Mutating a minibinder against a CHC2 zinc finger

Our target is the CHC2 zinc finger from Alicyclobacillus: MGWVKIGEIAEQAGLQLTPVSRYRPDQVKADHCPFCGDIKGNLELNLDKDLFHCWACDSKGGVIAFYAKLHGLSDTEAKQKLYPHHRARKLHPAERLTTAQLQEIGFQSLHRHQTKPARMSHAEWAAYRTRQLDWIWQTWCEHVQAEQEIERRLARLFATQEQHPHTLQSVNEHWMKEA

Our starting minibinder, the first baseline, is: GNEFLRRQLERELRRLELYERLLEEQKEKELKEVEGDPEKRKDLEEFFENVEKALRELMEDVREMIRKA

Modelled complex:
Amino acid sequence: MGWVKIGEIAEQAGLQLTPVSRYRPDQVKADHCPFCGDIKGNLELNLDKDLFHCWACDSKGGVIAFYAKLHGLSDTEAKQKLYPHHRARKLHPAERLTTAQLQEIGFQSLHRHQTKPARMSHAEWAAYRTRQLDWIWQTWCEHVQAEQEIERRLARLFATQEQHPHTLQSVNEHWMKEA
Amino acid sequence: GNEFLRRQLERELRRLELYERLLEEQKEKELKEVEGDPEKRKDLEEFFENVEKALRELMEDVREMIRKA
Repeated sequence: MGWVKIGEIAEQAGLQLTPVSRYRPDQVKADHCPFCGDIKGNLELNLDKDLFHCWACDSKGGVIAFYAKLHGLSDTEAKQKLYPHHRARKLHPAERLTTAQLQEIGFQSLHRHQTKPARMSHAEWAAYRTRQLDWIWQTWCEHVQAEQEIERRLARLFATQEQHPHTLQSVNEHWMKEA
Repeated sequence: GNEFLRRQLERELRRLELYERLLEEQKEKELKEVEGDPEKRKDLEEFFENVEKALRELMEDVREMIRKA
């Protein structure tokens, strides 16, 4: 079990918590969802199980996920801040990717099944994990480069055709809504 | 190859194809509005020709990226 309770994290973040029902004192709702801006009480926390779920934006998870989303951190970064007994180590760049960033390139998590096999040496294990992280980081870099290349060329297109600014503005507005 | 990169680039190409369609719709609207003014119509046609050329060049560059992915 974690040392940190989700209710404490929520209160430290300034969320106002009220019980959902008198029959379930362990289930609370927040005054707002900091992830989507909902103000209708859709962000609920279970204080006994240390879980959260916003029914408006479907954000959900445990203590680490909650802290990570609140602070714009990766799960690895959040874990280090919540459990400082483990000496902070220099993070690989891929370990700084948030869950949302990992999902953009088709990954769910860096660490779900990463326990060193008994037959593998620590050196072999470290090399294996580094290769996995290098591959994930390279995938992320290629993803970003492709987006930036396309974005940069569109921006150049708009900058060179200012004779009719309302024409492109209208197209851009419709395009952004459907994109 | 990088399958996730290829799929991302294919999505971006479809977004550019949408832009091309919206641009064509706006072109038809704008050219009709200046139908009675040959000088304004010519100026606007040159504007759309330049924008369309640049957009087609970008789309071809994206197709090349897809082929290399």

Every structure and binding outcome here is a computer prediction rather than a measurement.

1. We begin with E30K, in the binder's first helix, where the glutamate rests against the target's T167 and hydrogen-bonds to it. The mutant ranks lower than the baseline, so E30 stays. The calculation cannot place this binder reliably, which leaves no new contacts to inspect. Lysine reverses the charge and cannot accept a hydrogen bond, and either change might be responsible.

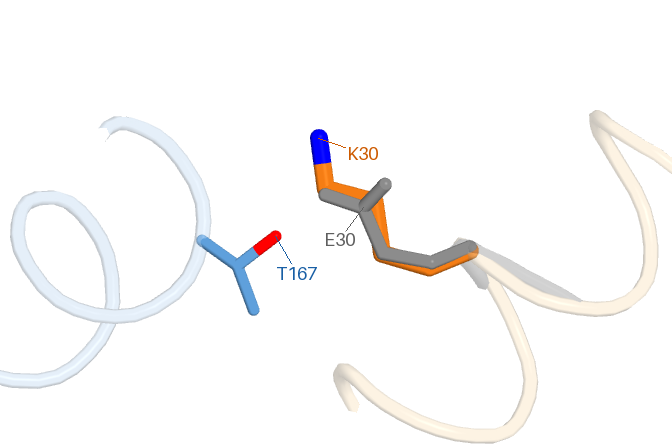
E30K, overlaid on the baseline pose beside target T167, with the old side chain in gray, the new one in orange and the target in blue. The close-ups each come from a single predicted structure, whose polar contacts are dashed; some don't hold up in repeat predictions, and the text doesn't count them.

2. Next is R15F/Y19I, also in helix 1. Both original residues touch the target's W175, and Y19 also meets its F158 and V171 and hydrogen-bonds to its N172. The calculation disfavors the pair, and we drop it. No dependable structure emerges. Isoleucine lacks tyrosine's reach and hydroxyl, and phenylalanine lacks arginine's polar tip, so either mutation could carry the cost.

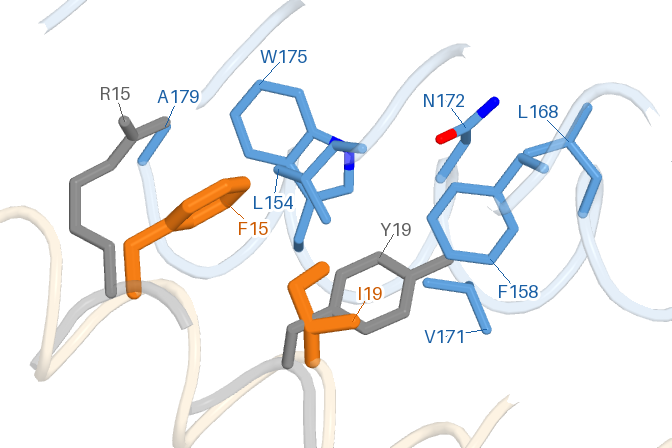
R15F/Y19I among target residues including F158, V171, N172 and W175.

3. N2S/E12A shortens two side chains. N2, in the binder's opening loop, hydrogen-bonds to target E142, while E12, in helix 1, lies against target I150 and near the like charge of E147. This mutant ranks lower, with an uncertain placement, and is set aside. Any relief from charge repulsion may be outweighed by lost contacts, though we cannot separate the two mutations.

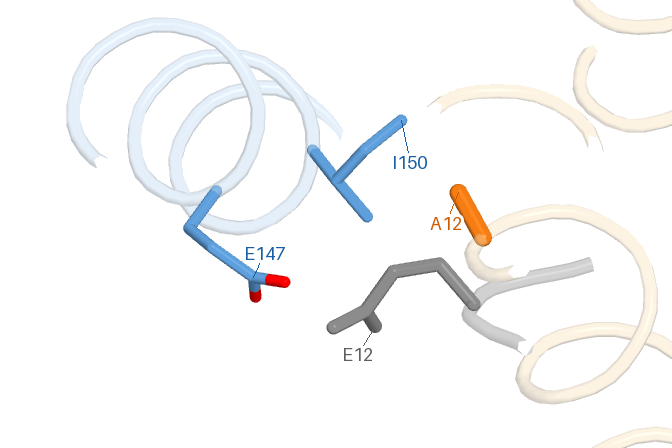
E12A beside target E147 and I150.

4. Now N2W alone puts a large aromatic ring in place of the amide that bonds to target E142. It is disfavored, and the baseline stands. There is no trustworthy pose to read. Both mutants that replace N2 have lost ground, which suggests that asparagine's length and hydrogen bonding suit this spot.

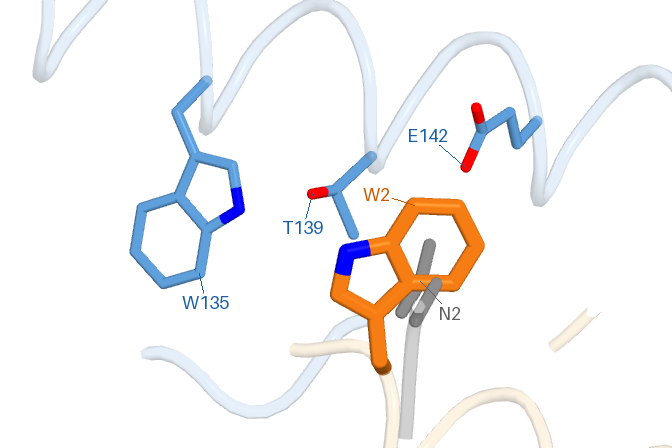
N2W near target W135, T139 and E142.

5. L22A/L58F changes a leucine in each helix. L22, in the first, contacts target H174 and W175, and L58, in the second, contacts target R153 and L154. The result ranks below the baseline, so neither mutation is kept. The binder finds no convincing position. Alanine may leave a gap, or phenylalanine may crowd its neighbors, but this pair cannot tell us which.

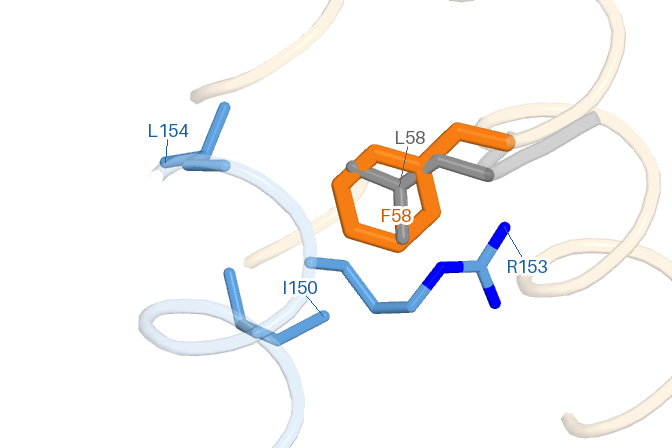
L58F beside target I150, R153 and L154.

6. With F47K, we replace a helix 2 ring nestled among the target's Q161, H164, T167 and L168. The calculation disfavors it, and F47 remains. The modelled complex is too uncertain to interpret, but a flexible, charged lysine is probably a poor substitute for a broad nonpolar surface in such an enclosed site.

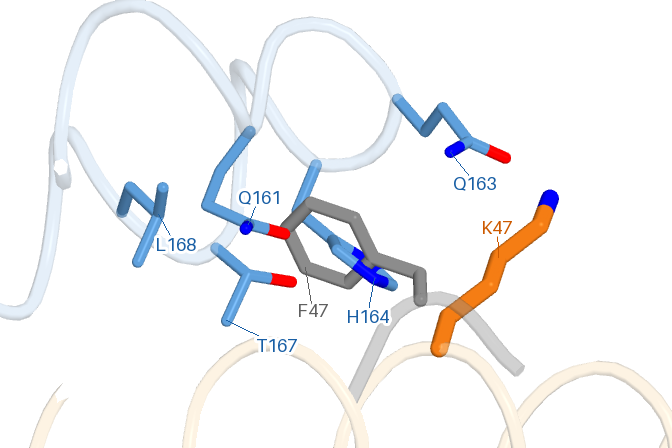
F47K among target Q161, H164, T167 and L168.

7. Back in helix 1, consider F4V/L22K. F4 lies on target I105 and G106, and L22 on target H174 and W175. This mutant ranks higher and becomes the baseline. V4 now touches target I105 and T139, and K22 lies along target V171 and H174. Elsewhere, binder Q8 and R15 hydrogen-bond to the target backbone at H143 and W175, respectively, and R15 reaches target A179, while binder L18 loses its contacts. The gain may come from the helix settling differently, and neither mutation can claim it alone.

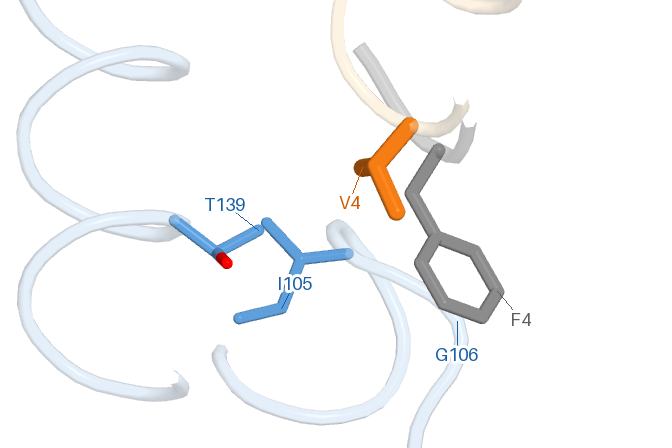
F4V beside target I105, G106 and T139.

8. D43Q/M65W alters opposite ends of helix 2. D43 hydrogen-bonds to target H164, and M65, in this baseline, only grazes target A146. The ranking is essentially unchanged, so we keep the baseline. Q43 hardly reaches H164, whereas W65 rests on the target's E149 and I150. Added packing may offset a lost hydrogen bond, or both changes may matter little.

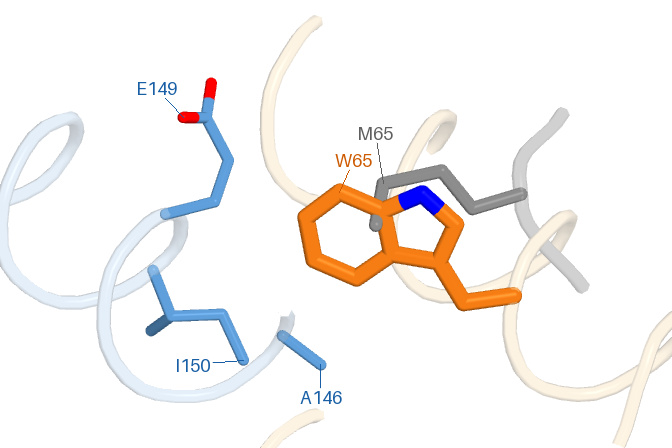
M65W beside target A146, E149 and I150.

9. R15M replaces the helix 1 arginine that bonds to the backbone of target W175 and lies against W175 and A179. The mutant ranks far lower and is discarded. It yields no reliable pose. Methionine is long and flexible too, but it is uncharged and its side chain donates no hydrogen bond, so arginine's charged tip is probably what matters at this end of the target.

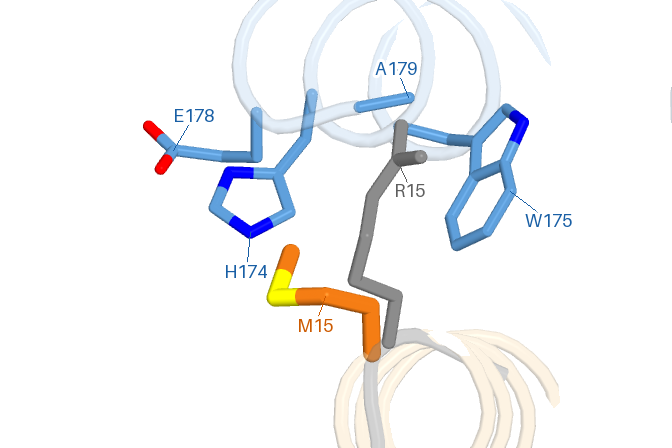
R15M near target H174, W175, E178 and A179.

10. In L58Y, the helix 2 leucine against target R153 and L154 becomes a tyrosine. The calculation strongly disfavors this, and we retain leucine. With the placement unresolved, we can only infer that a longer, rigid side chain ending in a hydroxyl fits poorly against this largely nonpolar patch.

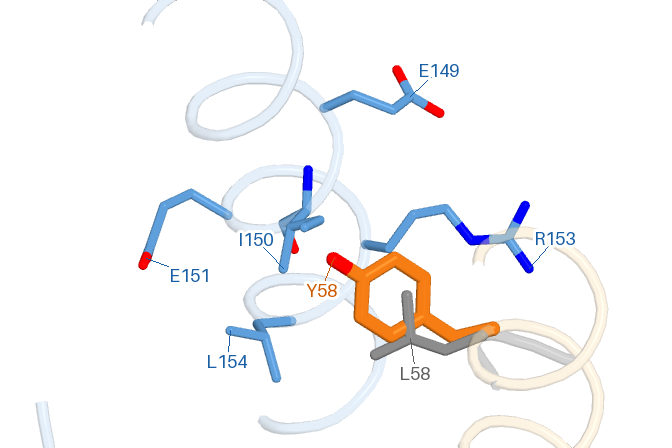
L58Y, overlaid on the baseline pose, near target residues including I150, R153 and L154.

11. Q26V takes us to a helix 1 glutamine that hydrogen-bonds to the backbone of target T167 and touches L168 and V171. The mutant is favored, and we carry it forward. V26 sits against target T167 and L168. Farther away, binder N2 and V4 gain contacts with target H143, and binder L5 with target E142, while binder Q8 and E12 lose some of theirs. A compact nonpolar side chain seems to suit this surface despite the lost hydrogen bond, though the distant shifts may contribute.

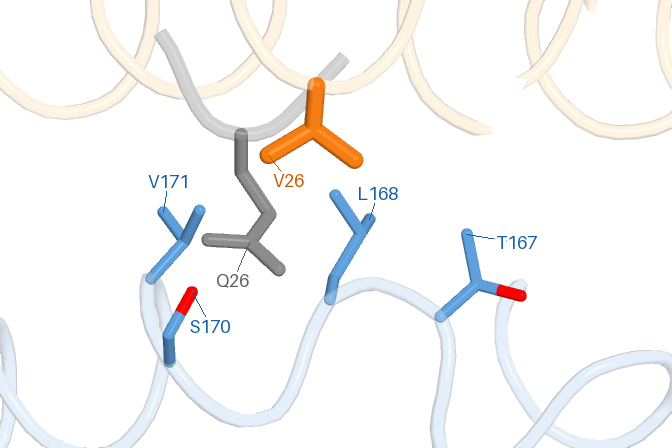
Q26V among target T167, L168, S170 and V171.

12. Then comes Q8K, early in helix 1, where the glutamine currently hydrogen-bonds to target H143. It ranks higher, giving us a new baseline. K8 lies along H143 and bonds to the backbone of target E104, and a salt bridge appears between binder E57 and target R156. Lysine's length plausibly lets its hydrocarbon stem cover one target segment while its amine reaches another.

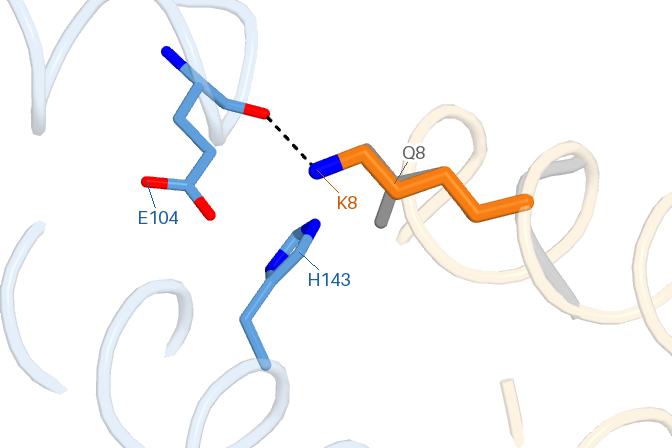
Q8K with target E104 and H143.

13. M65Q changes a methionine near the end of helix 2, which by now contacts target A146, E149 and I150. This mutant ranks far below the baseline, so M65 stays. Of those partners, Q65 keeps only A146. Binder K8 also trades its backbone bond to target E104 for a salt bridge with E147. Since tryptophan is tolerated in mutant 8, the likely problem is a polar amide where nonpolar packing is needed, perhaps compounded by the shift at K8.

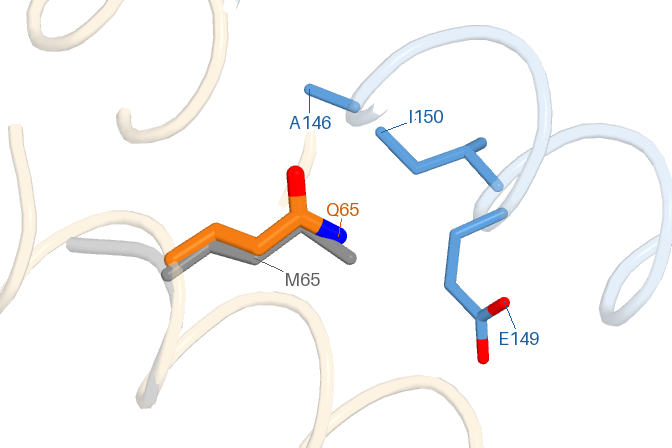
M65Q beside target A146, E149 and I150.

14. E12I removes a charge from helix 1, at a glutamate that now just brushes target W175. The calculation rates the two designs about equally, and the baseline holds. I12 makes only glancing contact with target I150 and W175, and binder Y19 picks up contact with target N172. Position 12 appears too peripheral in this pose for a nonpolar replacement to add much.

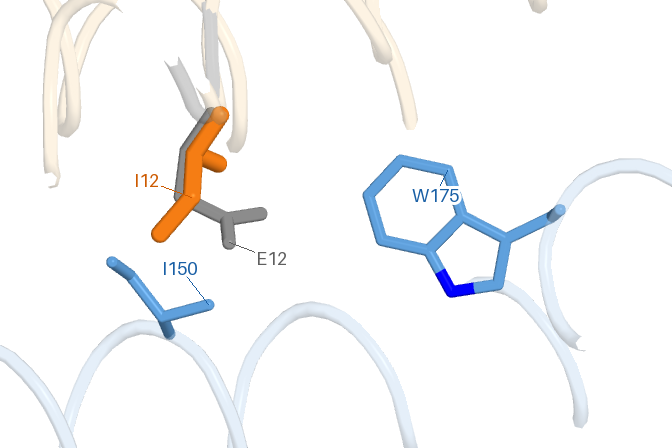
E12I near target I150 and W175.

15. V4F/L58F restores the original ring in helix 1 and adds one in helix 2. V4 touches target I105 and H143, and L58 touches target I150, R153 and L154. The mutant comes out roughly level and is not adopted. F4 spreads over target E104, I105 and G106, and F58 keeps leucine's partners. However, binder V62 and M65 lose target I150, and binder E57 loses its bridge to target R156. Phenylalanine seems to fit at 58 at some cost to its neighbors, although the two mutations could mask each other.

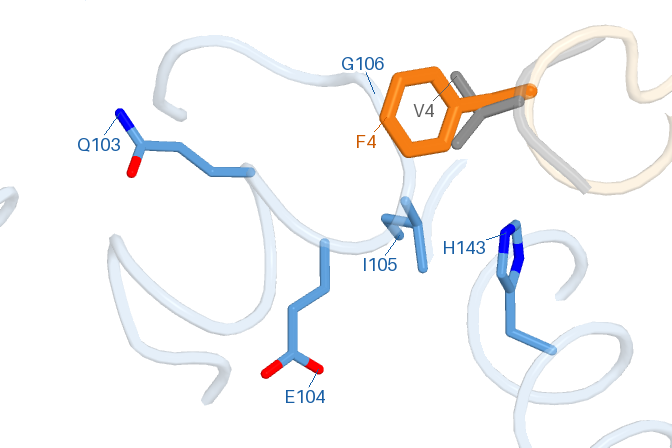
V4F near target residues including E104, I105, G106 and H143.

16. R15M/L58F combines two mutations we have met. R15, in helix 1, bonds to the backbone of target W175 and contacts W175, E178 and A179, while L58, in helix 2, sits on target I150, R153 and L154. The combination is heavily disfavored, and the baseline is retained. No credible pose results. R15M is the likelier cause, since it is very costly alone, whereas L58F is tolerated alongside V4F.

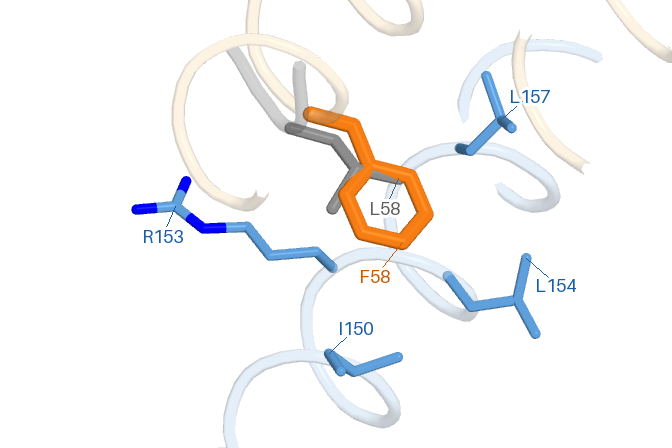
L58F among target I150, R153, L154 and L157.

The best design overall is mutant 12, which carries F4V/Q8K/L22K/Q26V, ranks far higher than the start and has a confidently predicted interface: GNEVLRRKLERELRRLELYERKLEEVKEKELKEVEGDPEKRKDLEEFFENVEKALRELMEDVREMIRKA

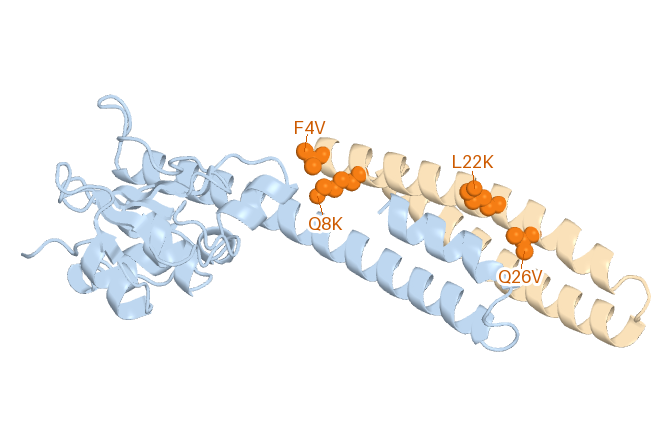
The final complex, with the target in pale blue, the binder in pale orange and the side chains that differ from the start as orange spheres.

So what does this target want from a binder? Along helix 1, the predictions favor arginine at 15, bonding to the backbone of target W175, lysine at 8, reaching the backbone of target E104, and a compact nonpolar valine at 26, against target T167 and L168. Valine at 4 and lysine at 22 are favored as a pair. The calculation also prefers keeping binder N2 and E30. Binder Y19 offers both an aromatic surface and hydrogen bonds, though it is never changed alone.

Along helix 2, the predictions favor nonpolar packing: phenylalanine at 47 beside target H164 and L168, leucine at 58 against target I150 and L154, and methionine at 65 over target A146 and I150. Next to these, the binder's acidic E57 and D61 pair with target R153, and E57 also with R156.

The changes to avoid, by these predictions, are above all methionine at 15, tyrosine at 58 and glutamine at 65, followed by lysine at 30 or 47 and tryptophan at 2. Extra nonpolar bulk at 4, 12, 58 or 65 brings no predicted gain in binding in the mutants tried.